Student: The target is an HMA domain-containing protein from Prolixibacter, possibly just one domain of it: MTFTVKYKTNINCNGCIAAVTPSLNGSDAIEKWEVDINNPEKILTVELKDNNPELVKELVQKAGYRIEEL

The starting design is a 92-residue minibinder: GPSRRKAKKMVREILKLVNKLKKGDKKTIRKILRRVEKLARDHPEIPPILIANFKVIVIILLEDDDISEEEFKDYKSPLRRQRRVLLRELDD

This is the structural model for those sequences.
Amino acid sequence: MTFTVKYKTNINCNGCIAAVTPSLNGSDAIEKWEVDINNPEKILTVELKDNNPELVKELVQKAGYRIEEL
Amino acid sequence: GPSRRKAKKMVREILKLVNKLKKGDKKTIRKILRRVEKLARDHPEIPPILIANFKVIVIILLEDDDISEEEFKDYKSPLRRQRRVLLRELDD
């Protein structure tokens, strides 16, 4: 069972996606993720193994980006 | 401490190179990469993931021979953001 969580972010370009990629891909808790940079709110969608949406916030904030759970 | 001060100086020097970086300037990109790798070797107290976040962008710029001016800007701006992340990590 996975948990889908969506976040509003300021990850707004392909270089921004590149910059967070090692952080997100390095987490065993994340099954998959994607960013819709064409959405004005820059939605990050994450599939988590456990219901721990704060983990994603910590990873993204440490990488230097803003994030709020929707 | 003294080690953190040296690391901050190295980060600032790397970002002077980033600020001067122009599209297609592979010489400067290679210099940035060497400096980031030296930073990581000399300062293992910096979490490796932060080095990885910075290096991935530098490697994309190095390997893309046909990057457009718009694509270049998309990668250069995040390098400046990563400077703030690295300096924040080195602050007391």

How does it sit on the target?

Tutor: Every structure and binding effect here is computed, not measured. On binder helix 3, Ile49, Ala52, Asn53 and Val56 gather around target Pro22. Asn53 also hydrogen-bonds to target Ser23 and, with Ile57, touches target Ala19.

On helix 4, Asp74, Tyr75 and Pro78 cover the target's Cys13 to Cys16. Arg81, Gln82 and Arg88 hydrogen-bond to the target backbone from Gln61 to Gly64, and Glu89 forms a salt bridge with target Lys62.

Student: What does Pro78Val do?

Tutor: Predicted affinity increases, so this variant becomes the template, the design that receives further edits. Valine keeps proline's contacts with target Gly15 and Cys16 but drops Cys13, while binder Ile57 gains target Ala18. Replacing proline restores a backbone NH, which may steady helix 4 while keeping the side chain compact.

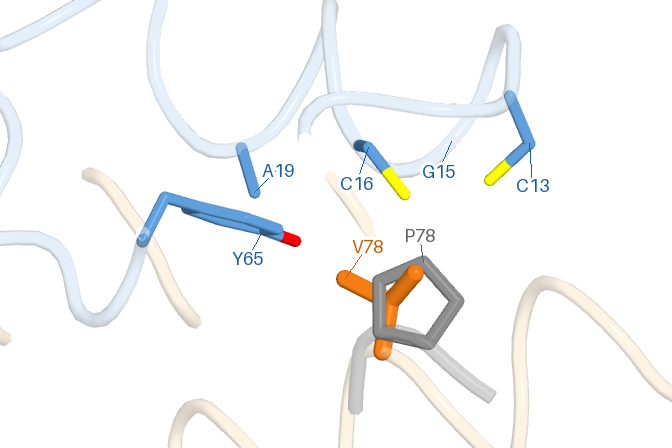
Pro78Val beside target Cys13, Gly15 and Cys16, with the old side chain gray, the new one orange and target residues blue. In every panel, a dashed line is a polar contact in that particular model; the discussion ignores those that don't recur across predictions.

Student: And Arg81Ala, a turn further along?

Tutor: It scores far below the template. Arginine hydrogen-bonds to the backbone of target Gly64 and lies against Tyr65, whereas alanine only touches Gly64. The binder shifts, and its Val78 loses target Gly15, suggesting that the arginine anchors the pose.

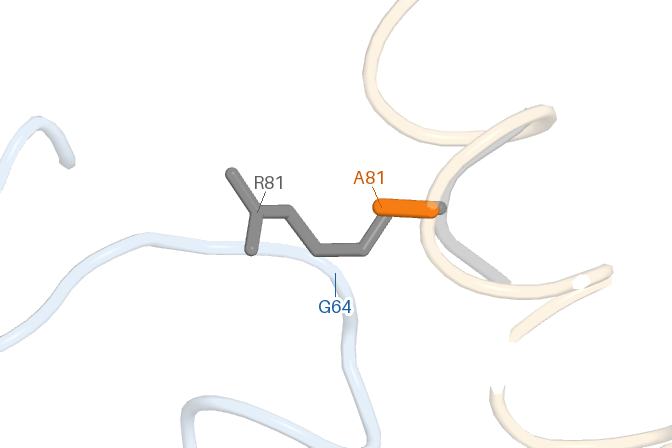
Arg81Ala near target Gly64, with the old binder laid onto the new pose.

Student: How does Ile49Val/Val56Thr fare on helix 3?

Tutor: This variant scores above the template and replaces it. The shorter Val49 still meets target Pro22 and Ser23, while residue 56 trades Pro22 for Ala18. Binder Leu50 now reaches target Lys62, and Asn53 adds a hydrogen bond to the backbone of target Ala19. The helix may seat more snugly, though neither edit can take the credit alone.

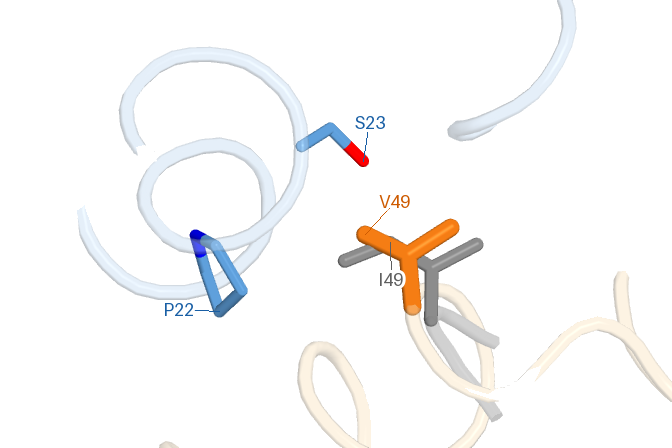
Ile49Val beside target Pro22 and Ser23.

Student: What about Asn53Met/Val85Tyr?

Tutor: Predicted affinity decreases. Methionine touches target Pro22, Ser23, Lys62 and Ala63, but cannot reproduce asparagine's hydrogen bonds to Ala19 and Ser23. On helix 4, tyrosine leans on target Gln61 and Lys62, where valine only grazes the surface, and the binder moves. The lost bonds are a plausible cause, but so is the added bulk.

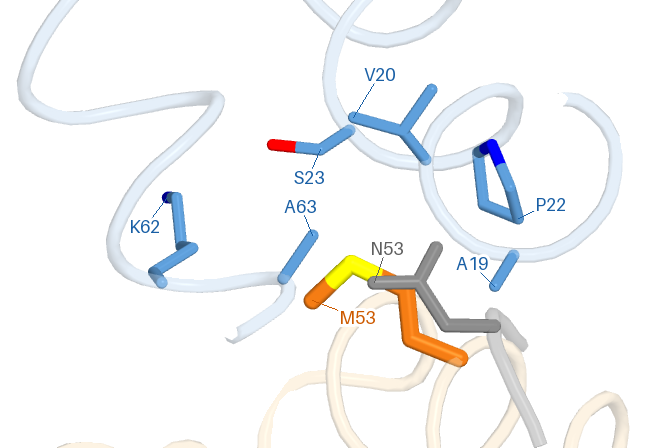
Asn53Met among target Ala19, Pro22, Ser23, Lys62 and Ala63.

Student: What happens with Lys31Arg/Ile57Val?

Tutor: Predicted affinity increases, and both edits are kept. Residue 31, on helix 2, has no lasting target contact in either form. Valine at 57 lets go of target Gly15 but retains Ala18 and Ala19. A smaller hydrophobic group may suit those alanines, although the two edits' effects cannot be separated.

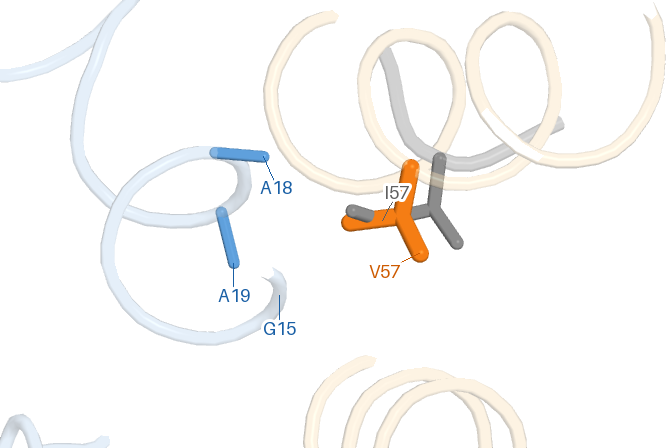
Ile57Val with target Gly15, Ala18 and Ala19.

Student: And Ala52Arg/Glu89Tyr?

Tutor: That pair scores below the template. Arginine touches target Pro22 just as alanine does, while tyrosine gives up the salt bridge to target Lys62 and finds no stable replacement. Losing the charge pair is a likely cost, though the arginine could contribute.

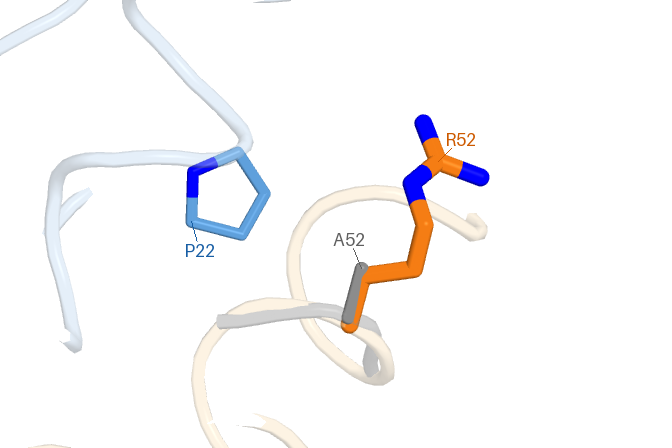
Ala52Arg next to target Pro22.

Student: What does Val36Ile do on helix 2?

Tutor: Predicted affinity is essentially unchanged, so the template keeps valine. Neither side chain holds a contact with the target, which may be why an extra carbon matters little.

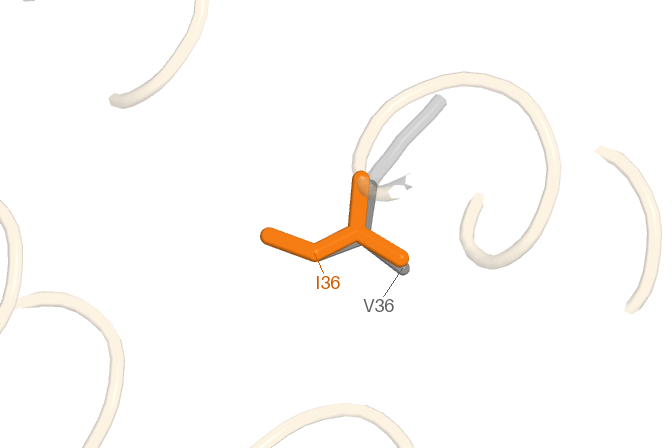
Val36Ile, with no target residue near enough to draw.

Student: How about Val78Tyr/Arg81Asn?

Tutor: Predicted affinity decreases sharply. The variant has no reliable placement, so its contacts are unknown. Tyrosine may be too large for valine's spot against target Gly15 and Cys16, and asparagine may be too short to reach the Gly64 backbone.

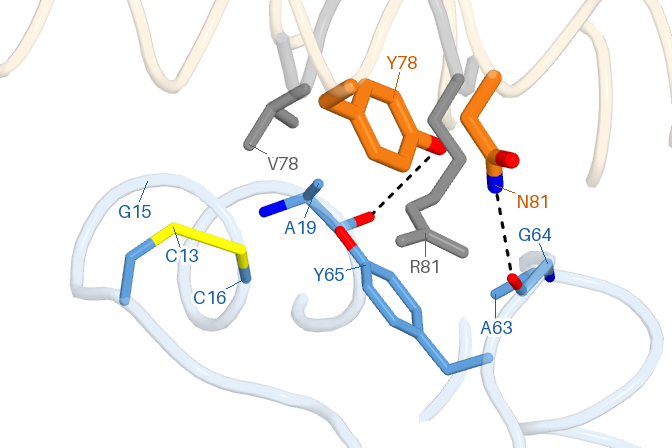
Val78Tyr/Arg81Asn with target Gly15, Cys16, Gly64 and Tyr65.

Student: And Ala52Leu?

Tutor: It scores about level with the template, and alanine stays. Leucine meets the same target residue, Pro22, so there seems to be room for a larger side chain but little to gain from it.

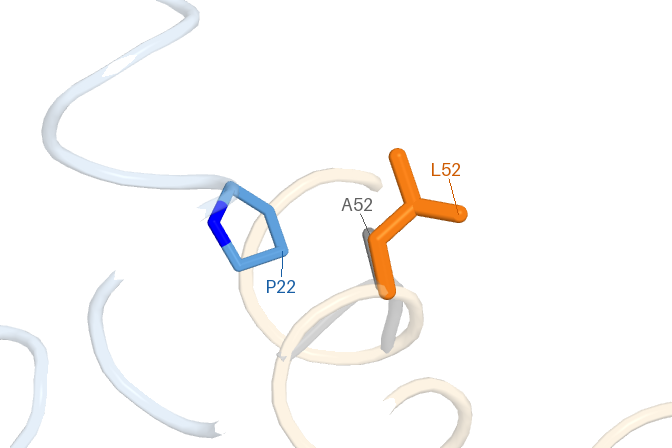
Ala52Leu beside target Pro22.

Student: What comes of Ile60Ala/Val85Arg?

Tutor: The variant scores far below the template. Residue 60, on helix 3, only brushes target Ala18 either way. Arg85 turns a marginal contact into a hydrogen bond to the backbone of target Lys62, and binder Glu71 gains one to target Asn14. However, helix 3 loses ground: Val49 leaves target Pro22, Leu50 leaves target Lys62, and Asn53 loses its bond to target Ala19. The new bonds apparently do not compensate, and either edit could be responsible.

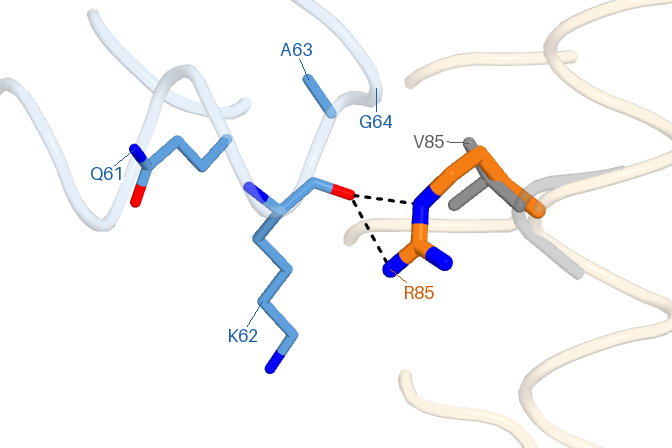
Val85Arg with target Gln61, Lys62, Ala63 and Gly64.

Student: What about Arg83Ala on helix 4?

Tutor: It scores above the template and is carried forward. Neither arginine nor alanine steadily touches the target, so contacts do not explain the gain. Alanine's preference for helices is one possible reason.

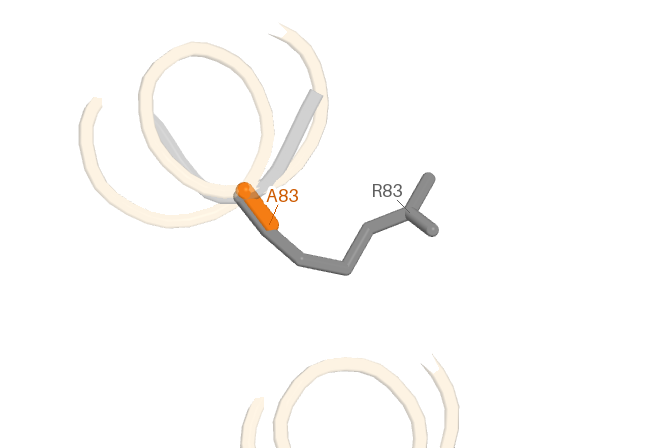
Arg83Ala, with no target residue within drawing range.

Student: And Tyr75Thr?

Tutor: Predicted affinity decreases steeply. Tyrosine rests on target Gly15, while threonine makes no lasting contact, though binder Ile60 now meets target Ala18. Glycine leaves the backbone exposed, and a broad ring can probably cover it as a short side chain cannot.

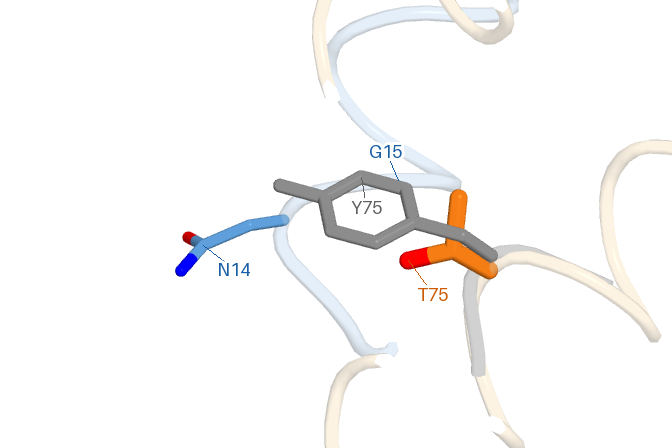
Tyr75Thr near target Asn14 and Gly15.

Student: What does Thr56Val do, restoring the starting residue?

Tutor: It scores about the same as the template, which retains threonine. The contact moves from target Ala18 back to Pro22, and binder Val57 also loses Ala18. Threonine's hydroxyl therefore seems unimportant in this setting.

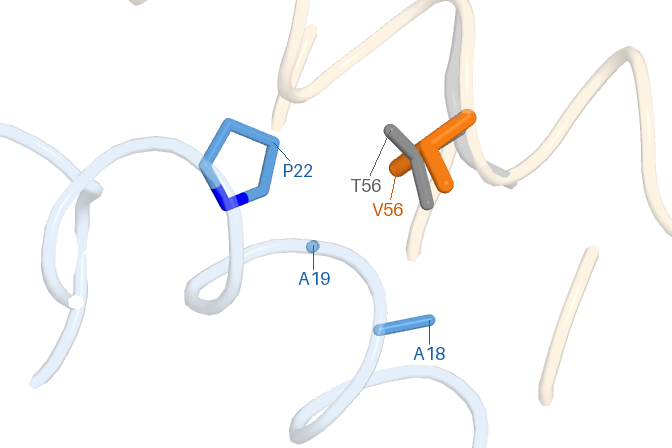
Thr56Val among target Ala18, Ala19 and Pro22.

Student: How does Tyr75Ala fare?

Tutor: It scores far below the template, and the binder cannot be placed with confidence. A methyl group presumably cannot replace the ring on target Gly15, in keeping with the threonine result.

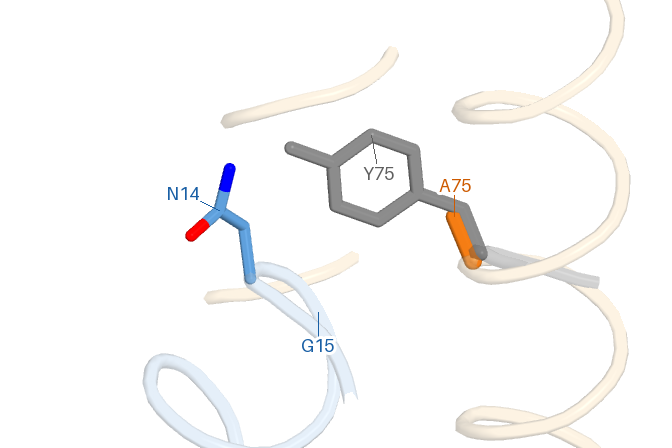
Tyr75Ala near target Asn14 and Gly15, with the variant laid onto the earlier design's pose.

Student: And Val78Met/Val85Asn?

Tutor: There is a large decrease in predicted affinity, with no dependable pose to inspect. Methionine may crowd target Gly15 and Cys16 where valine fits, while asparagine, a poor helix former, may unsettle the stretch facing target Lys62 to Gly64. Neither effect is isolated.

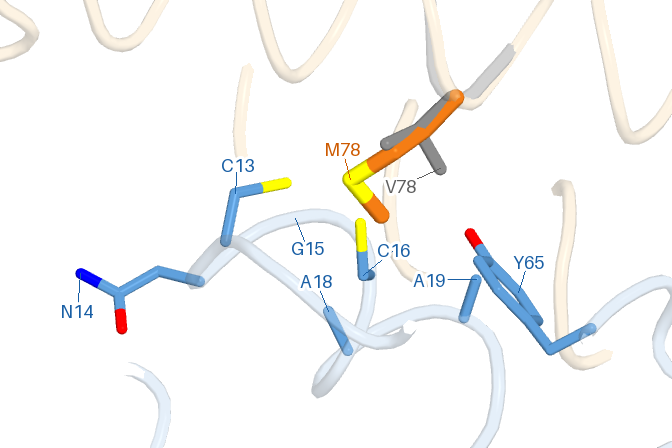
Val78Met near target Cys13, Gly15 and Cys16, with the variant laid onto the earlier design's pose.

Student: What happens with Asn53Tyr?

Tutor: Predicted affinity decreases greatly, and no trustworthy pose emerges. Asparagine's small amide bonds to the backbone of target Ala19 and to both backbone and side chain of Ser23. A bulky ring probably cannot fit that arrangement, which agrees with the bonds lost in the methionine variant.

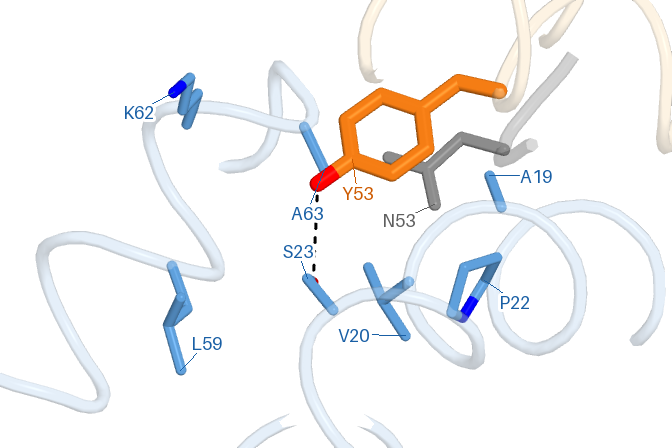
Asn53Tyr among target Ala19, Val20, Pro22 and Ser23.

Student: Which design is best overall?

Tutor: The template carrying Lys31Arg/Ile49Val/Val56Thr/Ile57Val/Pro78Val/Arg83Ala scores far above the starting design and has a confidently predicted interface. Its sequence is: GPSRRKAKKMVREILKLVNKLKKGDKKTIRRILRRVEKLARDHPEIPPVLIANFKTVVIILLEDDDISEEEFKDYKSVLRRQARVLLRELDD

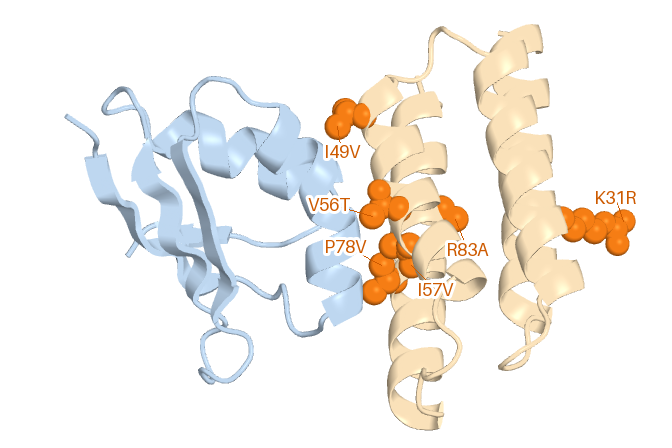
The final complex, with the target pale blue, the binder pale orange and side chains that differ from the start as orange spheres.

Student: So what does this target want from a binder?

Tutor: The predictions favor a close fit to its small residues and exposed backbone. Single edits point most clearly to three binder positions: Asn53, a small amide bonding to target Ala19 and Ser23; Tyr75, a ring over target Gly15; and Arg81, a long hydrogen-bond donor reaching target Gly64.

Around them, the favored design has compact valines at 49, 57 and 78, facing target Pro22, Ala19 and Cys16 respectively. It keeps Gln82 bonded to the backbone of target Ala63, and an acidic Glu89 opposite target Lys62. Position 52 accepts alanine or leucine, and 56 threonine or valine.

The predictions argue against shrinking Tyr75 or Arg81, or making 53 bulky. With less certainty, because those edits come in pairs, they also discourage large side chains at 78, replacing Val85, trimming Ile60 and removing the charge at 89.